The target is a DUF7587 domain-containing protein from Phytophthora.

Target sequence: MPSTTAKIVAQYECDQIPSKLYRVRYSGNQSLKSRCRPAFTVSNDFKTAVEQHLTWCSCEPTPFVSLFGDQNHAMNWAHHLLEHGYHDVVLLEIDSSRLGPLFRVRDLVTNHKVQTTLPEYMYQDEYLVLRKIPRRSIINKISVELEK

Starting minibinder: MEDFNFGEGASPNEKFNILKDIVRRRIKENGEDIKEVAKEAIEALKEEGLTDEDTDNIVKRALKEVLEE

Structure prediction before any mutation:
């Protein structure tokens, strides 16, 4: 029997996801788990959590973990982090078939009335997984270093 | 002089952390004027396409957090 949260989540799951998704871990953020658990009573709770996640400097925890759809995009972010003095930068390759519920942010904004003031290029390649990236979903780890 | 460059594809929270790090280095380590650093951060965020309201809120929050450390 699906819970109310599970029924709401199902309304927003993306139909088409890449077989691989990417996450960057670094000295400033090693987490693969969201700061709070999903708890949605009505569909607006889900949309509010996504809008919160899309807000710069948000203090409010959301039940989502961000992933990149494109490896080059994730690698560019990783190099950017190195340029700003972060260390222990690792690009994770994730098997999307081993993740829980997935959402495409662009789809949520375009087709599900999620509101954002962000320009599209900031979220066009962003996917959200509910709650966590399980260790078993990690199929490759690439340590990223500054090139000579 | 470190400019405000936030990269593509990062989550807003991760970009906010980079903003704070740059602000911290420029104000606390390099002794730059707070108003001048704020103006440059605002201009950079506007070039990224953020609204005036979001830009003002983000920069005010970054300054508050850095100065309260």
């Amino acid at each position: 029997m699906p819970s109310t949260t599970a029924k709401i989540v199902a309304q927003y799951e993306c139909d088409q996801i890449p077989s691989k998704l990417y996450r960057v871990r670094y000295s400033g953020n090693q987490s693969l788990k969201s700061r709070c658990r999903p708890a949605f009573t009505v569909s607006n709770d889900f949309k509010t959590a996504v809008e919160q996640h899309l807000t710069w400097c948000s203090c409010e925890p959301t039940p989502f973990v961000s992933l990149f759809g494109d490896q080059n995009h994730a690698m560019n972010w990783a190099h950017h982090l190195l340029e700003h003095g972060y260390h222990d930068v690792v690009l994770l390759e994730i098997d999307s078939s081993r993740l829980g519920p997935l959402f495409r942010v662009r789809d949520l904004v375009t087709n599900h009335k999620v509101q954002t003031t962000l320009p599209e290029y900031m979220y066009q390649d962003e996917y959200l997984v509910l709650r966590k990236i399980p260790r078993r979903s990690i199929i490759n780890k690439i340590s990223v270093e500054l090139e000579k | 002089m470190e400019d405000f460059n936030f990269g593509e594809g990062a989550s807003p929270n991760e970009k906010f952390n980079i903003l704070k790090d740059i602000v911290r280095r420029r104000i606390k380590e390099n002794g730059e004027d707070i108003k001048e650093v704020a103006k440059e951060a605002i201009e950079a965020l506007k070039e990224e396409g953020l609204t005036d309201e979001d830009t003002d809120n983000i920069v005010k929050r970054a300054l508050k957090e850095v100065l309260e450390e």

All structures and binding changes here are computational predictions, not laboratory measurements.

## Step 1: D54E

The binder's Asp54, in helix 3, hydrogen-bonds to the target's Thr117. True or false: with D54E, predicted binding falls below that of the starting design, our incumbent?

True, and the binder can no longer be placed with confidence. Glutamate keeps the charge but adds a carbon, so this contact may depend on exact reach.

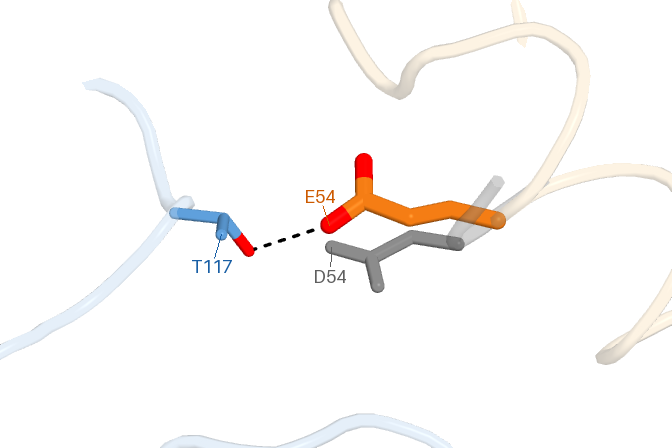
D54E beside the target's Thr117, with the old side chain gray, the new one orange and target residues blue. The close-ups each come from a single predicted structure, whose polar contacts are dashed; the text follows the consensus of the predictions, so the two can differ.

## Step 2: F6L/E8P

In the binder's opening loop, Phe6 packs on the target's Trp56, while Glu8 grazes its Phe68, His73 and Trp77. Does F6L/E8P gain or lose predicted affinity?

It gains, and becomes the incumbent. Leu6 only brushes the target's Trp77 and His80, but Pro8 rests against its His73 and Asp125 and forms a backbone hydrogen bond with its Glu126. Proline may steady the loop in a useful shape, though either mutation could be responsible.

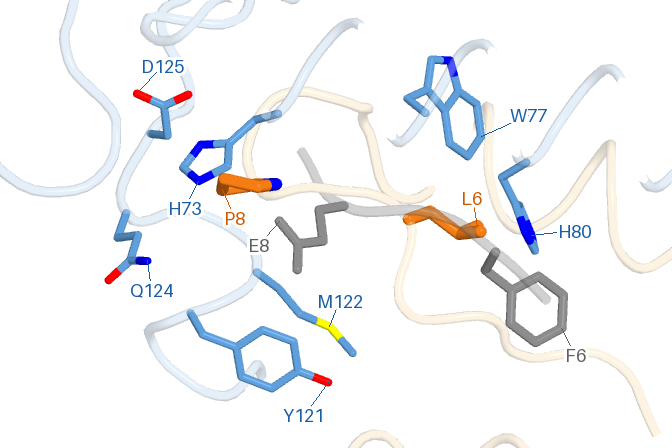
F6L/E8P near the target's His73, Trp77, His80 and Asp125, with the old binder laid onto the new pose.

## Step 3: A10M/E48W

The binder's Ala10, in the same loop, lies against the target's Trp77, and Glu48 in helix 2 hydrogen-bonds to the target's Tyr121. Does A10M/E48W make a better or worse binder in the prediction?

A far worse one, with no reliable pose. Methionine may crowd the loop, and tryptophan cannot accept hydrogen bonds as a carboxylate does.

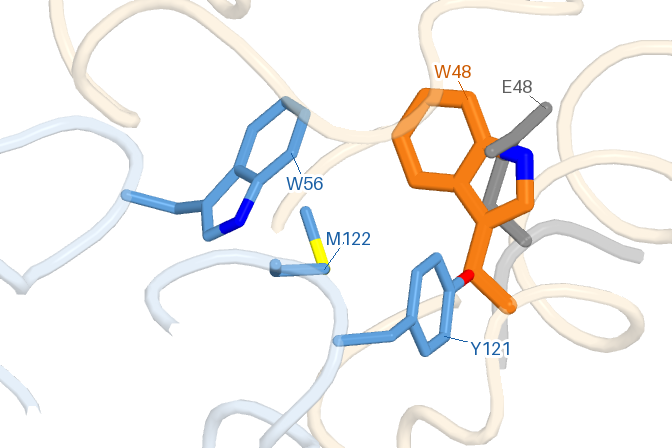
E48W with the target's Trp56, Tyr121 and Met122.

## Step 4: N5D/L50Q

The binder's Asn5 has no steady partner, while Leu50, in the loop after helix 2, packs on the target's Trp56 and Met122. Is predicted binding preserved, improved or reduced following N5D/L50Q?

Greatly reduced, and the pose becomes uncertain. Glutamine is a likely cause, since its polar amide replaces a leucine fitted against two hydrophobic side chains, but the added charge at position 5 may contribute.

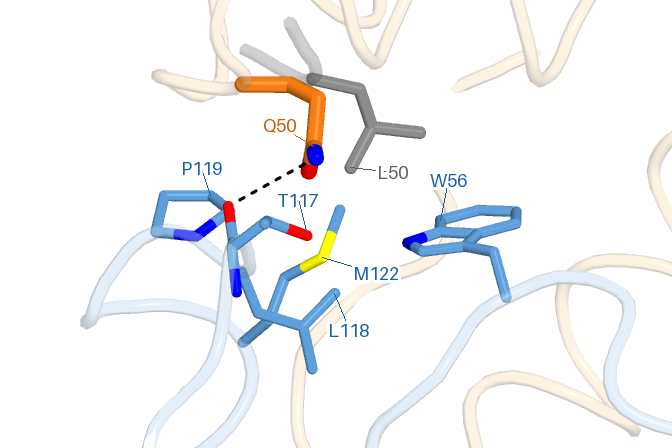
L50Q among the target's Trp56, Leu118, Pro119 and Met122.

## Step 5: F16S/I22E

In the binder's helix 1, Phe16 sits against the target's Trp56 and Cys57, and Ile22 against its His84. Where does the prediction put F16S/I22E: stronger, weaker or unchanged?

Much weaker, without a trustworthy pose. Two hydrophobic side chains become polar at once, which probably strips away packing along the helix.

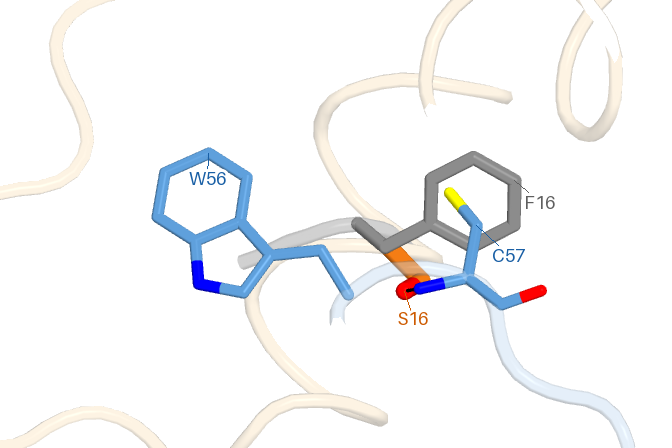
F16S beside the target's Trp56 and Cys57.

## Step 6: D54S

The binder's Asp54 still hydrogen-bonds to the target's Thr117. True or false: with D54S, the design is expected to bind less well than the incumbent?

True, by a wide margin, and no dependable pose emerges. Serine can hydrogen-bond, but it is shorter and uncharged. Taken with D54E, this suggests that both the length and the carboxylate of aspartate matter.

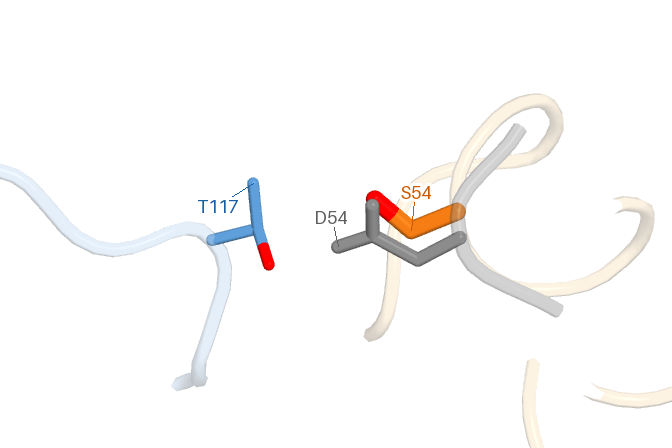
D54S beside the target's Thr117.

## Step 7: L6R/K15Y

The binder's Leu6 lightly touches the target's Trp77 and His80, while Lys15 in helix 1 packs on its Trp56 and Trp77. Would you expect L6R/K15Y to gain or lose affinity?

It loses predicted affinity. Arg6 only skims the target's Asn76 and His80. Tyr15 keeps Trp56 but gives up Trp77, and the binder's Phe16 and Leu45 stop packing on Trp56. A rigid ring may fit between the tryptophans less well than a flexible chain.

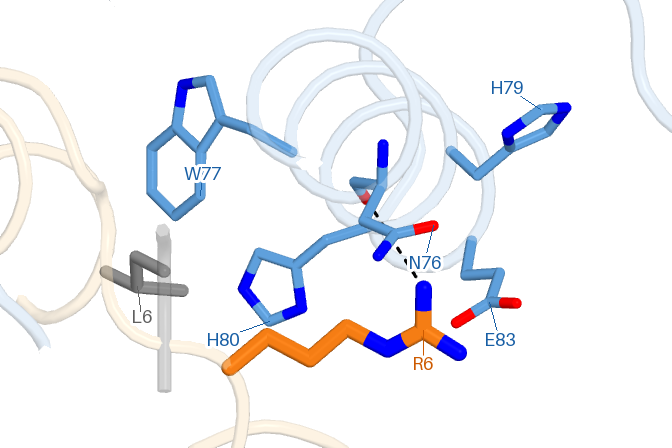
L6R near the target's Asn76, Trp77 and His80.

## Step 8: E14F/E65T

The binder's Glu14, in helix 1, forms a salt bridge with the target's Arg23 and a hydrogen bond with its Asn29. Glu65 in helix 3 just reaches the target's Cys59. Is E14F/E65T modelled as a better or worse binder?

Far worse, and its placement is unreliable. Phenylalanine can make neither of Glu14's polar interactions, which makes it the likelier cause, although E65T is not tested alone.

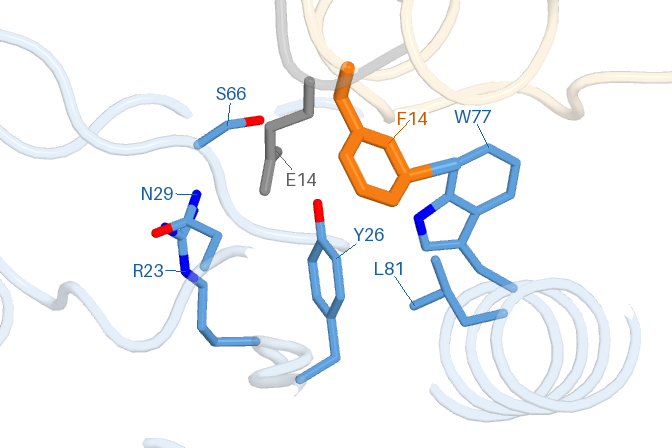
E14F among the target's Arg23, Tyr26, Asn29 and Trp77.

## Step 9: G9S/L50M

The binder's Gly9 lies close to target residues including Ser66, Phe68 and Glu126, and Leu50 rests on the target's Trp56 and Met122. Does G9S/L50M preserve, improve or reduce computed binding?

It reduces it sharply, leaving the pose in doubt. Both mutations look mild, but position 9 may have no room for a side chain, and position 50 may need leucine's branched shape as well as its hydrophobicity.

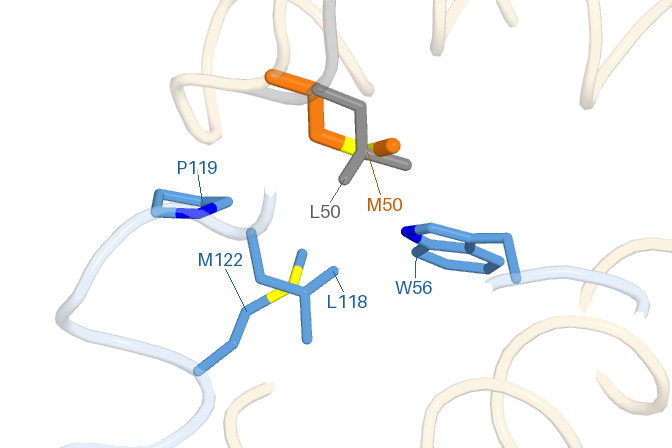
L50M among the target's Trp56, Leu118, Pro119 and Met122.

## Step 10: A10G

The methyl group of the binder's Ala10 packs on the target's Trp77. Which bin does A10G fall into: predicted stronger, weaker or unchanged?

Stronger, so it is the new incumbent. Gly10 barely meets the target's Phe68 and Trp77. The binder's Glu14 trades its salt bridge to the target's Arg23 for packing and a hydrogen bond with its Tyr26. Glycine's small size or flexibility probably lets the loop and the neighboring helix settle more favorably.

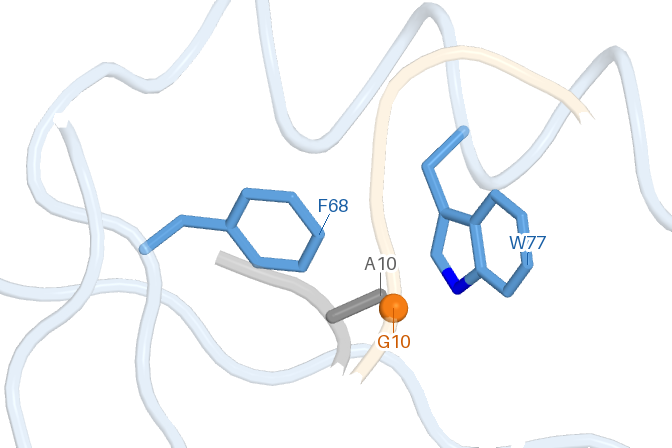
A10G beside the target's Phe68 and Trp77.

## Step 11: E2S/N13Q

The binder's Glu2 hydrogen-bonds to the target's His84, and Asn13 in helix 1 grazes the target's Arg35, Trp56 and Ser58. True or false: with E2S/N13Q, predicted binding falls short of the incumbent's?

False; it improves, and both mutations are kept. Ser2 has no steady contact, but Gln13 hydrogen-bonds to the backbone of the target's Ser58, plausibly thanks to its extra carbon. The binder's Leu6 also gains packing on the target's His84 as Ile22 loses it, so the credit cannot be assigned to one contact.

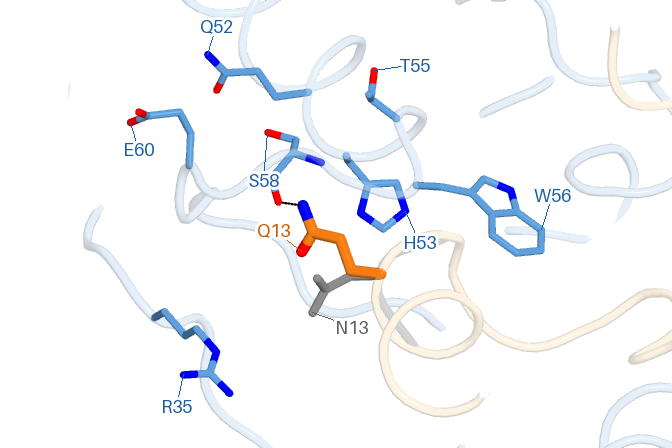
N13Q near the target's Arg35, Trp56 and Ser58.

## Step 12: G10T/N57D

The binder's Gly10 brushes the target's Phe68 and Trp77, while Asn57 in helix 3 has no lasting contact. Does computed affinity rise or fall with G10T/N57D?

It falls. Thr10 packs on the target's Trp77 and Asp57 just touches its Cys57, but the binder's Glu48 loses a hydrogen bond to the target's Tyr121. N57D may share the blame, yet the result fits the idea that position 10 does best without a side chain.

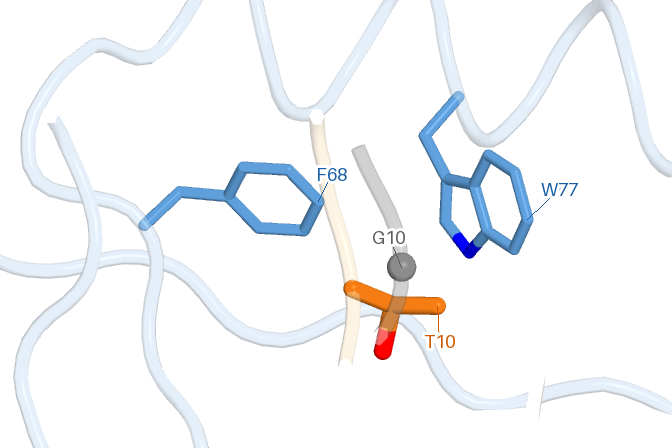
G10T beside the target's Phe68 and Trp77.

## Step 13: P8R/G49L

The binder's Pro8 now leans on the target's Tyr121, and Gly49, just after helix 2, skims the target's Pro119. Should P8R/G49L give a better or worse binder?

The prediction is far worse. Arg8 still packs on the target's Tyr121 and Leu49 reaches its Trp56, but the binder's Leu45 loses Trp56 and Glu48 loses a hydrogen bond to Tyr121. Replacing proline and glycine, which both shape the backbone, may distort the two loops.

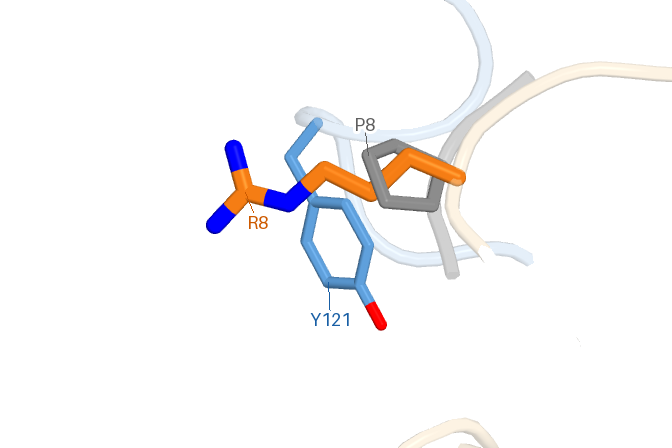
P8R beside the target's Tyr121.

## Step 14: E14M/F16V

The binder's Glu14 hydrogen-bonds to the target's Tyr26 and Asn29, and Phe16 covers its Trp56 and Cys57. Is modelled binding preserved, improved or reduced after E14M/F16V?

Reduced. Met14 packs on the target's Tyr26 but makes neither hydrogen bond, and Val16 reaches only its Trp56. Each replacement appears to do just part of the old residue's job.

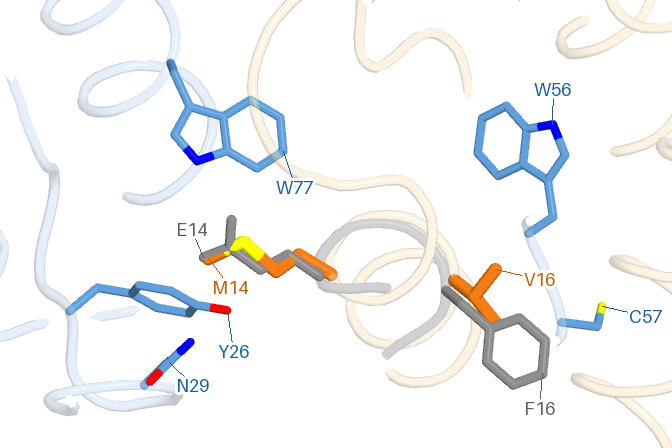
E14M/F16V with the target's Tyr26, Asn29, Trp56 and Cys57.

## Step 15: E14A/R25Q

The binder's Glu14 keeps its bonds to the target's Tyr26 and Asn29, while Arg25, further along helix 1, glances off the target's His84. Would the prediction class E14A/R25Q as stronger, weaker or unchanged?

Weaker. Ala14 scarcely touches the target's Tyr26 and Trp77, and Gln25 finds no steady partner. Phenylalanine, methionine and alanine at position 14 all appear in losing designs, which points to a need for polar bonding, though each comes with a second mutation.

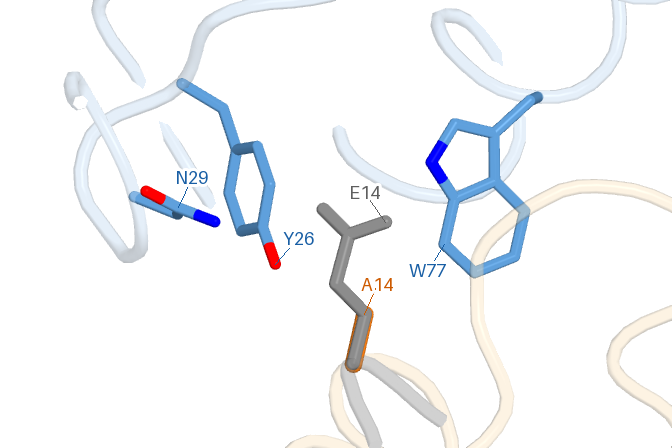
E14A near the target's Tyr26, Asn29 and Trp77.

## Step 16: K15M/I18V

The binder's Lys15 spans the target's Trp56 and Trp77, and Ile18, a helical turn away, packs on its Trp77 and Tyr86. True or false: K15M/I18V is predicted to bind less well than the incumbent?

False; it does better and takes over as incumbent. Met15 and Val18 keep the same partners, while the binder's Asp3 gains contacts with the target's His84, and Pro8 with its His73. Methionine may suit the tryptophans by offering lysine's flexible reach without the charge, but its effect cannot be separated from valine's.

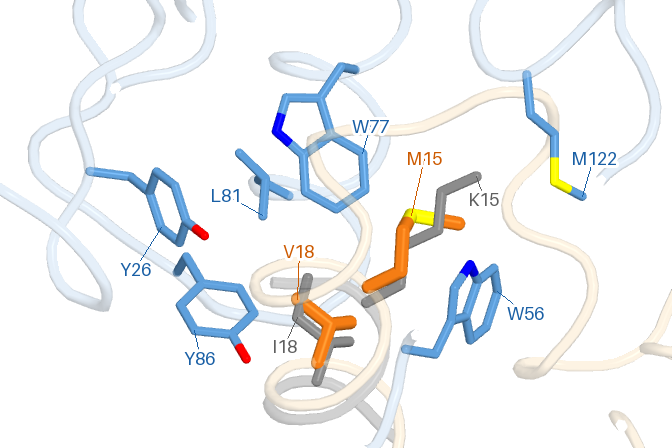
K15M/I18V among the target's Trp56, Trp77 and Tyr86.

## Step 17: G7L/I22H

The binder's Gly7 makes slight contact with the target's Tyr121, and Ile22 once more packs on its His84. Does G7L/I22H gain or lose predicted affinity?

It loses heavily. Leu7 merely grazes the target's His80, and His22 its His84. The binder's Gly9 also loses a backbone hydrogen bond to the target's His73. Leucine may bend the loop out of position, while histidine seems to pack less well than isoleucine.

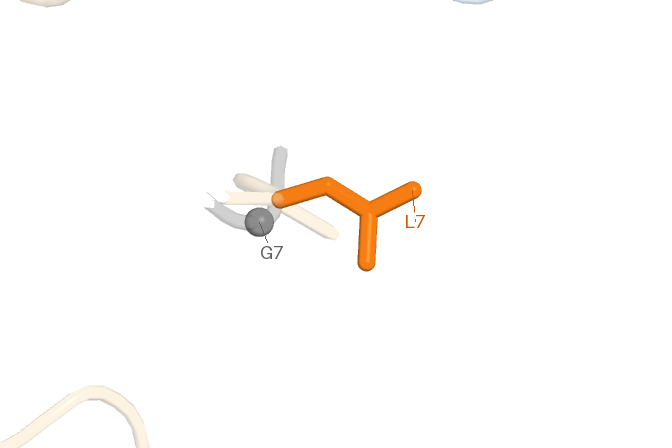
G7L, with no target residue close enough to be drawn.

## What this target wants

The best design comes from step 16 and carries E2S/F6L/E8P/A10G/N13Q/K15M/I18V. Its predicted binding is far better than that of the start, and its interface is modelled with confidence.

Final sequence: MSDFNLGPGGSPQEMFNVLKDIVRRRIKENGEDIKEVAKEAIEALKEEGLTDEDTDNIVKRALKEVLEE

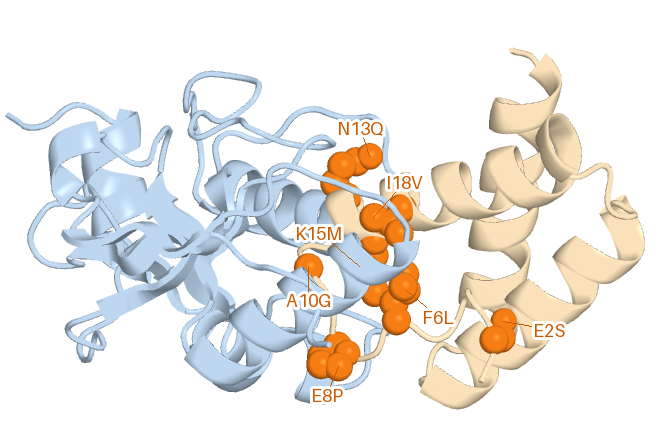
The whole final complex, with the target pale blue, the binder pale orange and side chains that differ from the start as orange spheres.

The predictions favor a hydrophobic cluster around the target's Trp56, built from the binder's Pro12, Met15, Phe16, Leu45, Leu50 and Ile58. Met15 and Val18 cover the target's Trp77, while Leu6 and Ile22 meet its His84. Shape appears to count, since designs with Tyr15, Val16 or Met50 lose ground despite their hydrophobic surfaces.

Around this cluster, the predictions favor well-placed carboxylates on the binder: Glu14 for the target's Tyr26 and Asn29, Asp21 for its Tyr86, Glu48 for its Tyr121 and Asp54 for its Thr117. In the binder's opening loop they favor proline at position 8 and glycine at 7, 9 and 10, which appear to hold the backbone near the target's His73.

They argue against adding bulk at these glycines or at the binder's Gly49, placing polar residues at 16, 22 or 50, and removing the carboxylate at 14 or 48. Most of this advice rests on paired mutations. The most direct evidence is for glycine over alanine at position 10, and for aspartate over both glutamate and serine at position 54.